Reshaping a minibinder for a DUF1311 protein

A histidine sits at the start of a helix, just past a short loop of phenylalanine, lysine and glycine. It marks the site we are looking at on our target, a DUF1311 domain-containing protein from Winogradskyella. Facing it is a helical minibinder of 73 residues. Every structure here is a prediction, and every effect on binding comes from computational assessment of the modelled interface, with nothing measured.

The target sequence: MRFRIFYKLLFGSMLFGFSQNTKDVGFIKEQTYLKYSEKVDCNNTSGSNFETRICLNIKLRRVDSIMLSKFDKFVNTVNNDSLKSIFLDYQKNWEAERKSISLLKSDGFKGHVEAIIYMSSMVELTKLRLKAIANILDEED

The starting binder: MLSEEEVKELKKAVAALRKKIEKYMSKLSDNKKEAFDDVLEDLELAEEEGNVDLFEQVVQDFENTKKIVKKDQ

A model of the two together, with the target as the first chain:
Amino acid sequence: MRFRIFYKLLFGSMLFGFSQNTKDVGFIKEQTYLKYSEKVDCNNTSGSNFETRICLNIKLRRVDSIMLSKFDKFVNTVNNDSLKSIFLDYQKNWEAERKSISLLKSDGFKGHVEAIIYMSSMVELTKLRLKAIANILDEED
Amino acid sequence: MLSEEEVKELKKAVAALRKKIEKYMSKLSDNKKEAFDDVLEDLELAEEEGNVDLFEQVVQDFENTKKIVKKDQ
Repeated sequence: MRFRIFYKLLFGSMLFGFSQNTKDVGFIKEQTYLKYSEKVDCNNTSGSNFETRICLNIKLRRVDSIMLSKFDKFVNTVNNDSLKSIFLDYQKNWEAERKSISLLKSDGFKGHVEAIIYMSSMVELTKLRLKAIANILDEED
Repeated sequence: MLSEEEVKELKKAVAALRKKIEKYMSKLSDNKKEAFDDVLEDLELAEEEGNVDLFEQVVQDFENTKKIVKKDQ
């Protein structure tokens, strides 16, 4: 009985926490800012937070796409289905960890500043994961 | 660290800029207004933290956002 109550409280807290954690300023407002991405030259910005946020969003999408492509390549080298499943689960949990750490770092900020801190953390953590996967594949990345 | 007088001057400047931003936003469609919500939140953060550098960044962000949002017609 205590375990079932504790589990329900943890699940409810996680669900409520997920609602709070979906306040990914970059993700939630991505559509609003992404429609302006073609108006921003990320090789020559004015240094405004509006432009920095857009360019970080673009960079995050690029590094995330590359990381996921490398992960897929790695998983396809695994011939053991049980082991493949373990790595698929690890990747999913790592993606949740990346988000949680980035939310922690941006906690207490707001506006563009919050989004910039969040996305900078997401980019750096994704680069680290990409390097880890590339090492498994014995590739230089 | 800002002096008490510098904090008062910052609050005065923040209030004036907020009014200017909100006046500009009132002329926009709701979709375009959303592009300025985070400019206003950064302005609030600058005031809360006594951050003059962020306040100056918000001034630049407002002008840059106006240029970009208008061009996206």

That histidine is the target's His112. The binder's second helix runs past it and the neighboring Lys110, Gly111 and Val113, while the third helix lies against the target's Tyr36, Lys39 and the stretch from Ser48 to Glu51. Substitutions are always in the binder, and each mutant is built from and compared with the incumbent, the best design so far.

We begin with aspartate in place of Asn64, a third-helix residue that hydrogen-bonds to the target's Ser48 and Glu51. The substitution is predicted to stabilize the complex, and we keep it. Asp64 now bonds to the target's Ser46 and Ser48. Serine hydroxyls are good partners for a carboxylate, which may outweigh the like charge of Glu51 nearby.

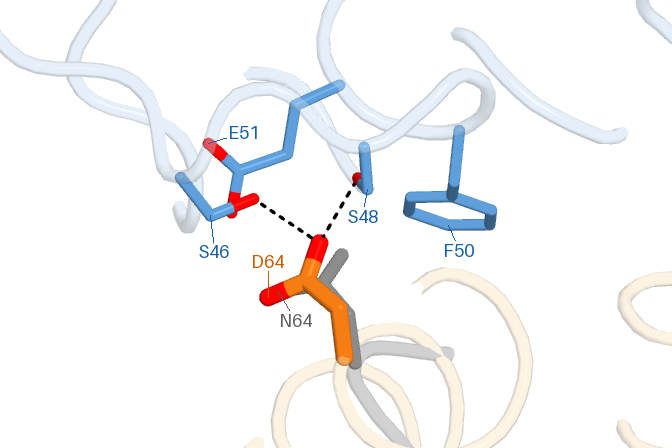
Aspartate in place of Asn64, with the old side chain gray, the new one orange, and the target's Ser46, Ser48, Phe50 and Glu51 blue. These views use one predicted model apiece and draw its polar contacts as dashes; the discussion ignores those that don't recur across predictions.

Now take methionine in place of Leu54, which rests against the target's Val113 from the third helix. In silico, the mutant performs on a par with the incumbent, which stays. Methionine makes no lasting contact with the target, while the binder's Asp61 gains a hydrogen bond to the target's Asn49. The Val113 contact itself seems dispensable.

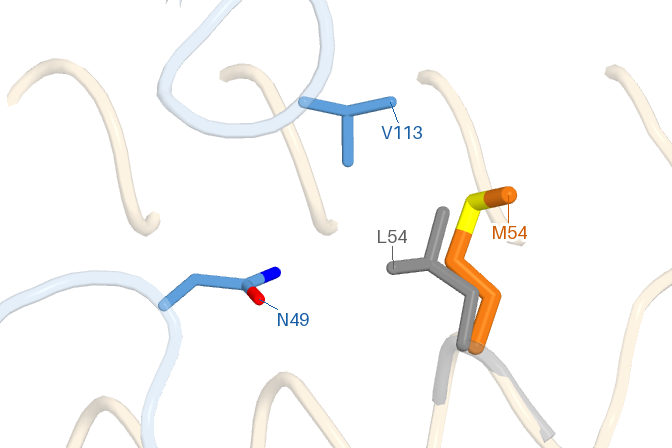
Methionine in place of Leu54, with the target's Asn49 and Val113.

What about valine in place of that same Leu54? This mutant is expected to be a weaker binder. It too loses Val113, and the binder's Glu41 and Leu45 also stop leaning on the target's Lys110. Perhaps a short, beta-branched side chain supports the neighboring helix less well than leucine or methionine.

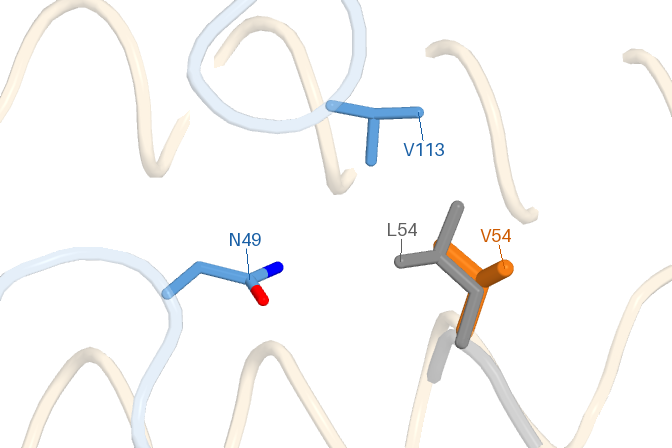
Valine in place of Leu54, with the target's Asn49 and Val113.

On the second helix we try leucine in place of Glu41 together with methionine in place of Asp42. Glu41 lies against the target's Lys110 and bonds to the Gly111 backbone, and Asp42 bonds to the backbone of His112 and Val113. The pair is predicted to destabilize the complex severely. No reliable binding arrangement emerges. Losing the acids that meet the target's backbone is a plausible cause, though this mutant cannot divide the blame.

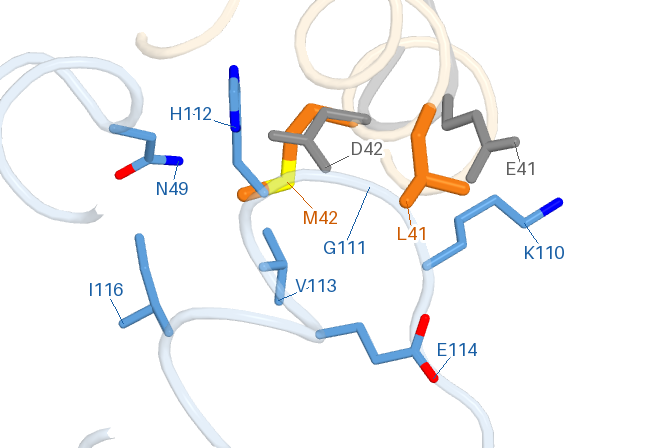
Leucine in place of Glu41 and methionine in place of Asp42, laid onto the earlier design's pose beside the target's Lys110, Gly111, His112 and Val113.

Next comes leucine in place of Gln60, which sits against the target's Ser48 on the third helix. The mutant outperforms in silico and becomes the incumbent. Leucine touches the same serine, so the contacts offer little explanation. It may cover that surface with less cost in shedding water.

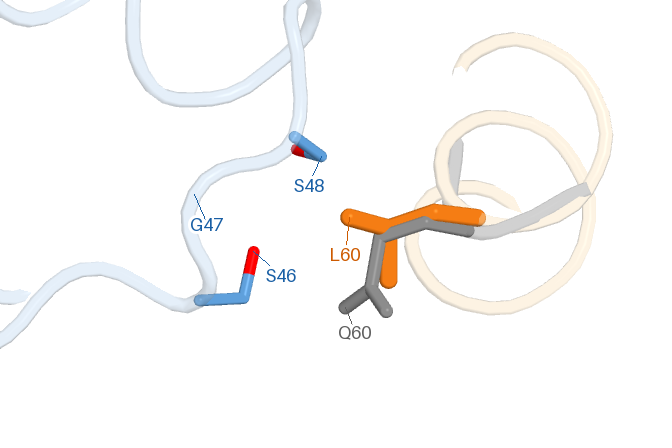
Leucine in place of Gln60, with the target's Ser46, Gly47 and Ser48.

Consider asparagine in place of Asp37, a second-helix residue with no consistent partner on the target. Predicted stability is essentially unchanged, and we leave the substitution behind. Asparagine finds no partner either, and a new salt bridge from the binder's Glu41 to the target's Lys29 brings no evident benefit.

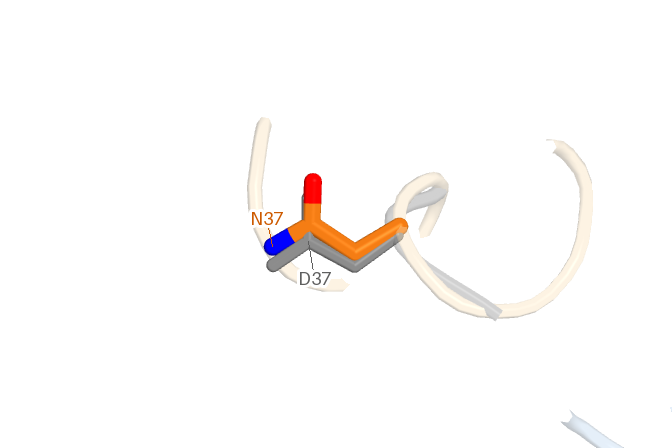
Asparagine in place of Asp37, with no target residue near enough to draw.

Farther along that helix, we put methionine in place of Glu48, which forms a salt bridge with the target's Lys110. The mutant underperforms in silico. Methionine only grazes the lysine, and the missing charge pairing is the likely cost.

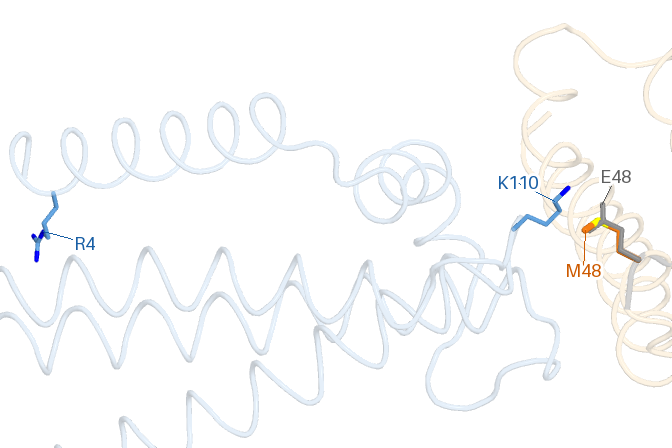
Methionine in place of Glu48, with the target's Arg4 and Lys110.

Now we combine lysine in place of Ser26 with threonine in place of Val39. Ser26, on the first helix, has no regular contact with the target, and Val39, on the second, just brushes the target's His112. We expect a stronger binder from this pair, and both substitutions are carried forward. Lysine stays clear of the target, threonine still only brushes the histidine, and the binder's Asp38 loses a hydrogen bond to the target's Tyr33. These contacts do not explain the gain, and neither substitution can claim it alone.

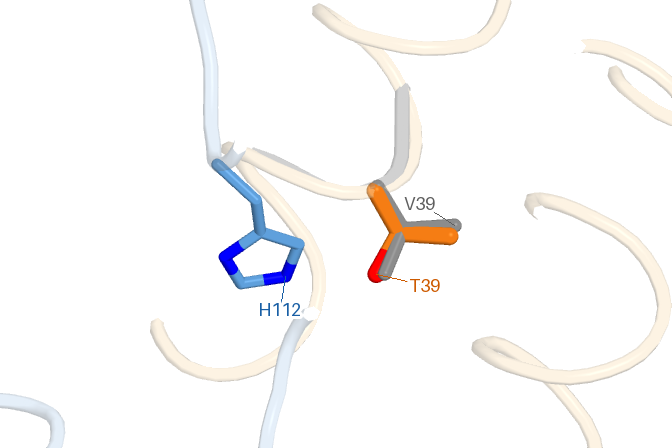
Threonine in place of Val39, with the target's His112.

Let us put glutamine in place of Asp38, which forms salt bridges with the target's Lys29 and Arg53 and nestles against Tyr33, Gly111 and His112. The result is expected to be a much weaker binder. Glutamine keeps the packing and hydrogen-bonds to Arg53, but the salt bridges are gone. This basic patch appears to need a negative charge.

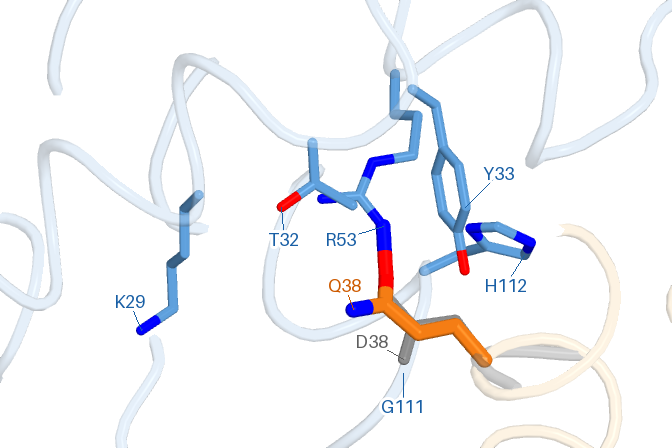
Glutamine in place of Asp38, with the target's Lys29, Tyr33, Arg53, Gly111 and His112.

Here is methionine in place of Asp42 by itself. In the incumbent, this aspartate bonds to the target's Asn49 as well as the backbone of His112 and Val113. The mutant underperforms badly in silico. Methionine lies against Gly111, His112 and Val113 without those bonds, and the binder's Glu44 loses its salt bridge to the target's Lys110. Backbone amides at the start of a helix welcome a carboxylate, so aspartate probably caps the target's helix in a way methionine cannot.

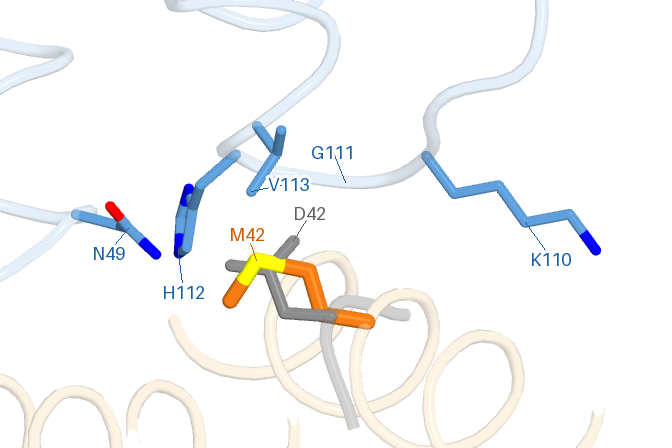
Methionine in place of Asp42, with the target's Asn49, Gly111, His112 and Val113.

We return to the third helix with phenylalanine in place of Leu54, the neighbor of the target's Val113. A large destabilization of the complex is predicted. The ring still reaches Val113, but contacts shift elsewhere, and the binder's Gln57 lets go of the target's Asn49. With methionine tolerated and valine unfavorable, I infer that shape matters here, and that a rigid ring is too bulky.

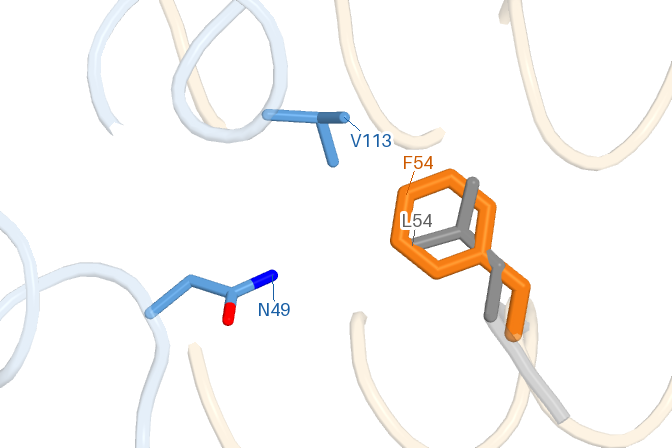
Phenylalanine in place of Leu54, with the target's Asn49 and Val113.

Another mutant pairs methionine in place of Asp42, the backbone-binding aspartate, with alanine in place of Asp72, which lies on the target's Tyr36 near the binder's end. In silico it underperforms by a wide margin. Alanine still touches Tyr36, while methionine again lacks the hydrogen bonds. Since methionine alone is so costly, we learn little about the alanine.

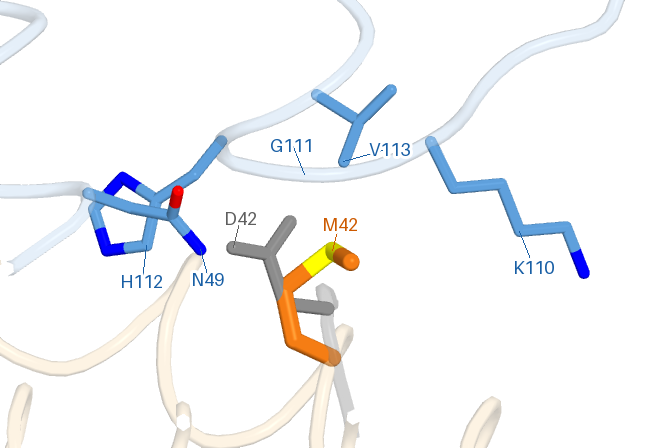
Methionine in place of Asp42, with the target's Asn49, Lys110, His112 and Val113.

Then we try glutamine in place of Asn31, a second-helix residue that now only skims the target's Lys35 and Tyr36. Expected binding is about the same, so the incumbent stands. Glutamine just reaches Lys35, and this edge of the interface seems indifferent to the longer amide.

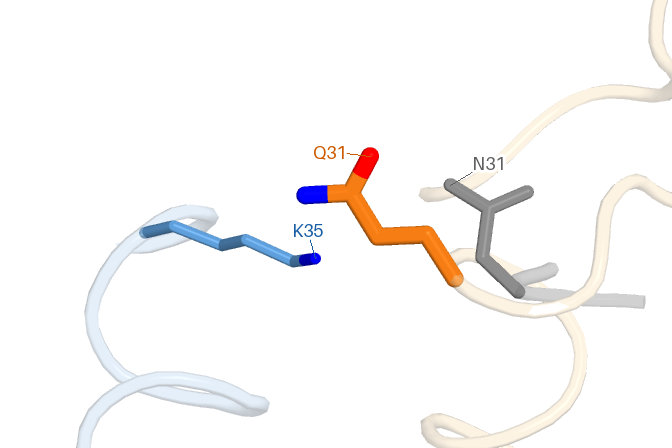
Glutamine in place of Asn31, with the target's Lys35.

Suppose we put phenylalanine in place of Asp38, the partner of the target's Lys29 and Arg53. This is predicted to destabilize the complex greatly. The ring settles against the target's Tyr33, Arg53, Gly111 and His112, but forms no salt bridge. As with glutamine, packing apparently cannot make up for charge.

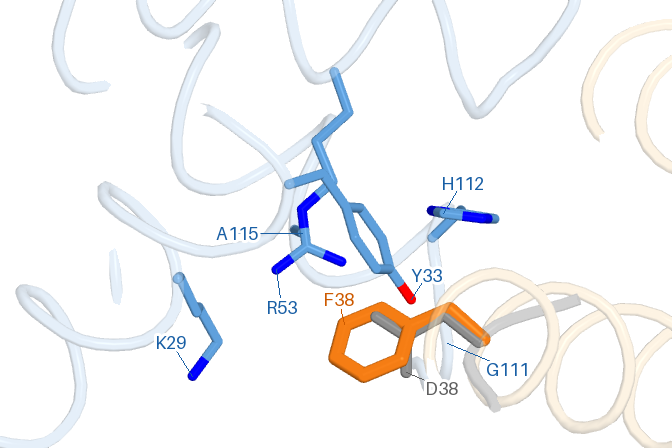
Phenylalanine in place of Asp38, with the target's Lys29, Tyr33, Arg53 and His112.

Next we have arginine in place of Ala35 and methionine in place of Val69. The original residues flank the target's Tyr36 from the second and third helices. The mutant is expected to be a far weaker binder. Arginine bonds to Tyr36 and touches Thr32, but brings positive charge close to the target's Lys35, while methionine hardly meets the tyrosine. Repulsion, crowding or lost packing could each contribute.

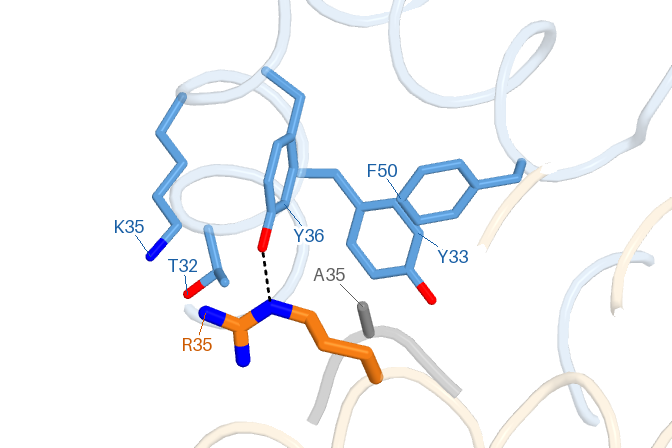
Arginine in place of Ala35, with the target's Thr32, Lys35 and Tyr36.

Now take asparagine in place of Asp64, restoring the original residue where aspartate bonds to the target's Ser46 and Ser48. The mutant neither outperforms nor underperforms in silico, and aspartate stays. Asparagine again bonds to Ser48 and Glu51, and the binder's Leu60 gains contact with the target's Ser46 and Gly47. Aspartate's earlier advantage may therefore depend on its surroundings.

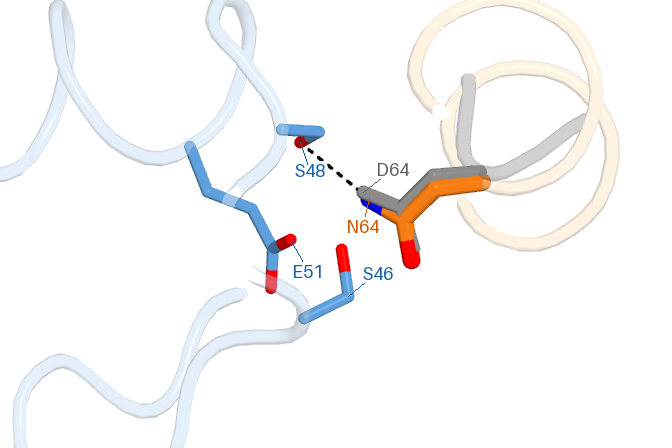
Asparagine in place of Asp64, with the target's Ser46, Ser48 and Glu51.

One helical turn along, we try glutamine in place of Ile68, which sits among the target's Tyr36, Lys39, Phe50 and Glu51. The predicted destabilization is severe. The binder no longer has a dependable placement, probably because a polar amide is a poor match for this aromatic patch.

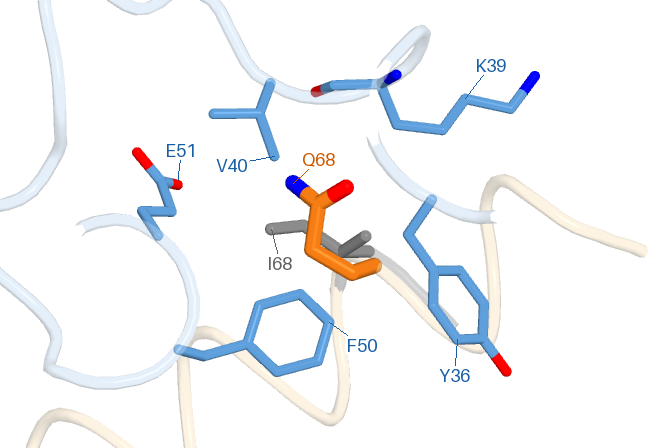
Glutamine in place of Ile68, laid onto the earlier design's pose beside the target's Tyr36, Lys39, Phe50 and Glu51.

On the second helix, we combine arginine in place of Glu34 with leucine in place of Glu44. Glu34 has a backbone hydrogen bond with the target's Tyr33, and Glu44 a salt bridge with Lys110. This mutant underperforms heavily in silico. Arginine scarcely contacts Thr32 and Tyr33, and leucine lies against Lys110 with no charge to offer. Together they make the helix less acidic opposite a basic surface, a likely cause, although their effects cannot be separated.

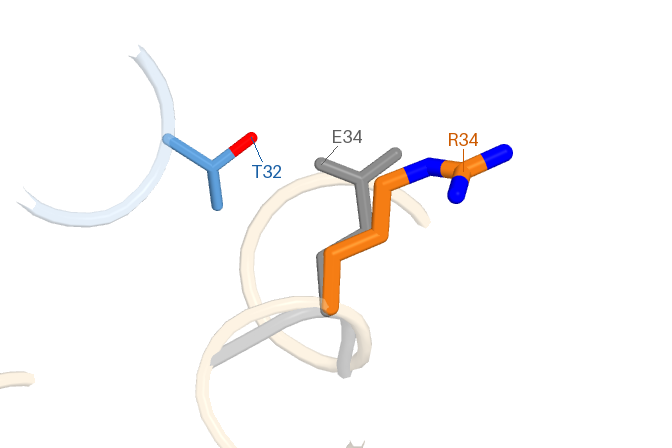
Arginine in place of Glu34, with the target's Thr32.

Consider also tyrosine in place of Glu41, which rests on the target's Lys110 and Gly111. We expect a much weaker binder. Tyrosine keeps Lys110 but loses Gly111, and the binder's Gln57 loses its hydrogen bond to the target's Asn49. The ring may fit this loop poorly, and another negative charge is gone.

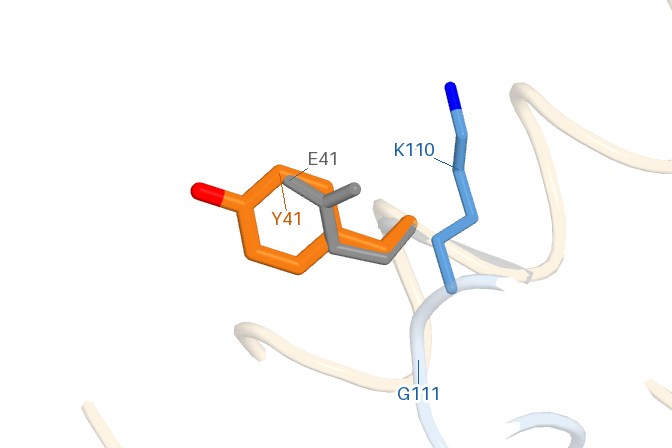
Tyrosine in place of Glu41, with the target's Lys110 and Gly111.

The best design overall has lysine in place of Ser26, threonine in place of Val39, leucine in place of Gln60 and aspartate in place of Asn64. It is expected to be a much stronger binder than the starting design, and its interface is predicted with confidence.

Its sequence: MLSEEEVKELKKAVAALRKKIEKYMKKLSDNKKEAFDDTLEDLELAEEEGNVDLFEQVVLDFEDTKKIVKKDQ

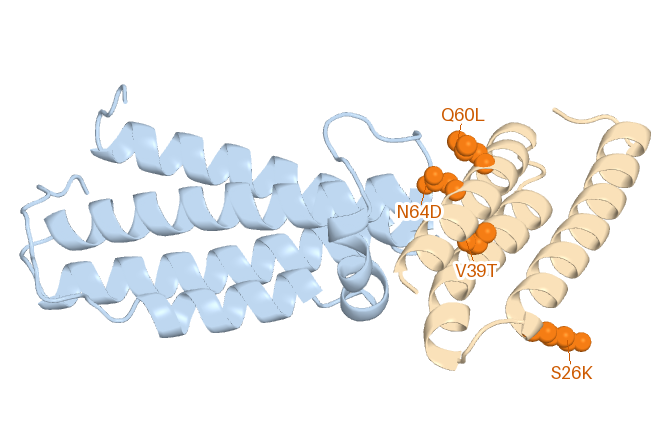
The final complex, with the target pale blue, the binder pale orange, and side chains that differ from the start as orange spheres.

So what does this target want? The predictions favor an acidic second helix on the binder, with Asp38 meeting the target's Lys29 and Arg53, Asp42 meeting the backbone of His112 and Val113, and glutamates at 41, 48 and probably 44 around the target's Lys110. On the third helix they favor hydrophobic Ile68 against the target's Tyr36 and Phe50, leucine at 60 over the target's Ser48, aspartate or asparagine at 64, and leucine or methionine at 54. Binder positions 31 and 37 tolerate conservative changes. The predictions argue against neutralizing the acids that face the target, making position 68 polar, putting valine or phenylalanine at 54, or enlarging Ala35 and Val69 together to arginine and methionine.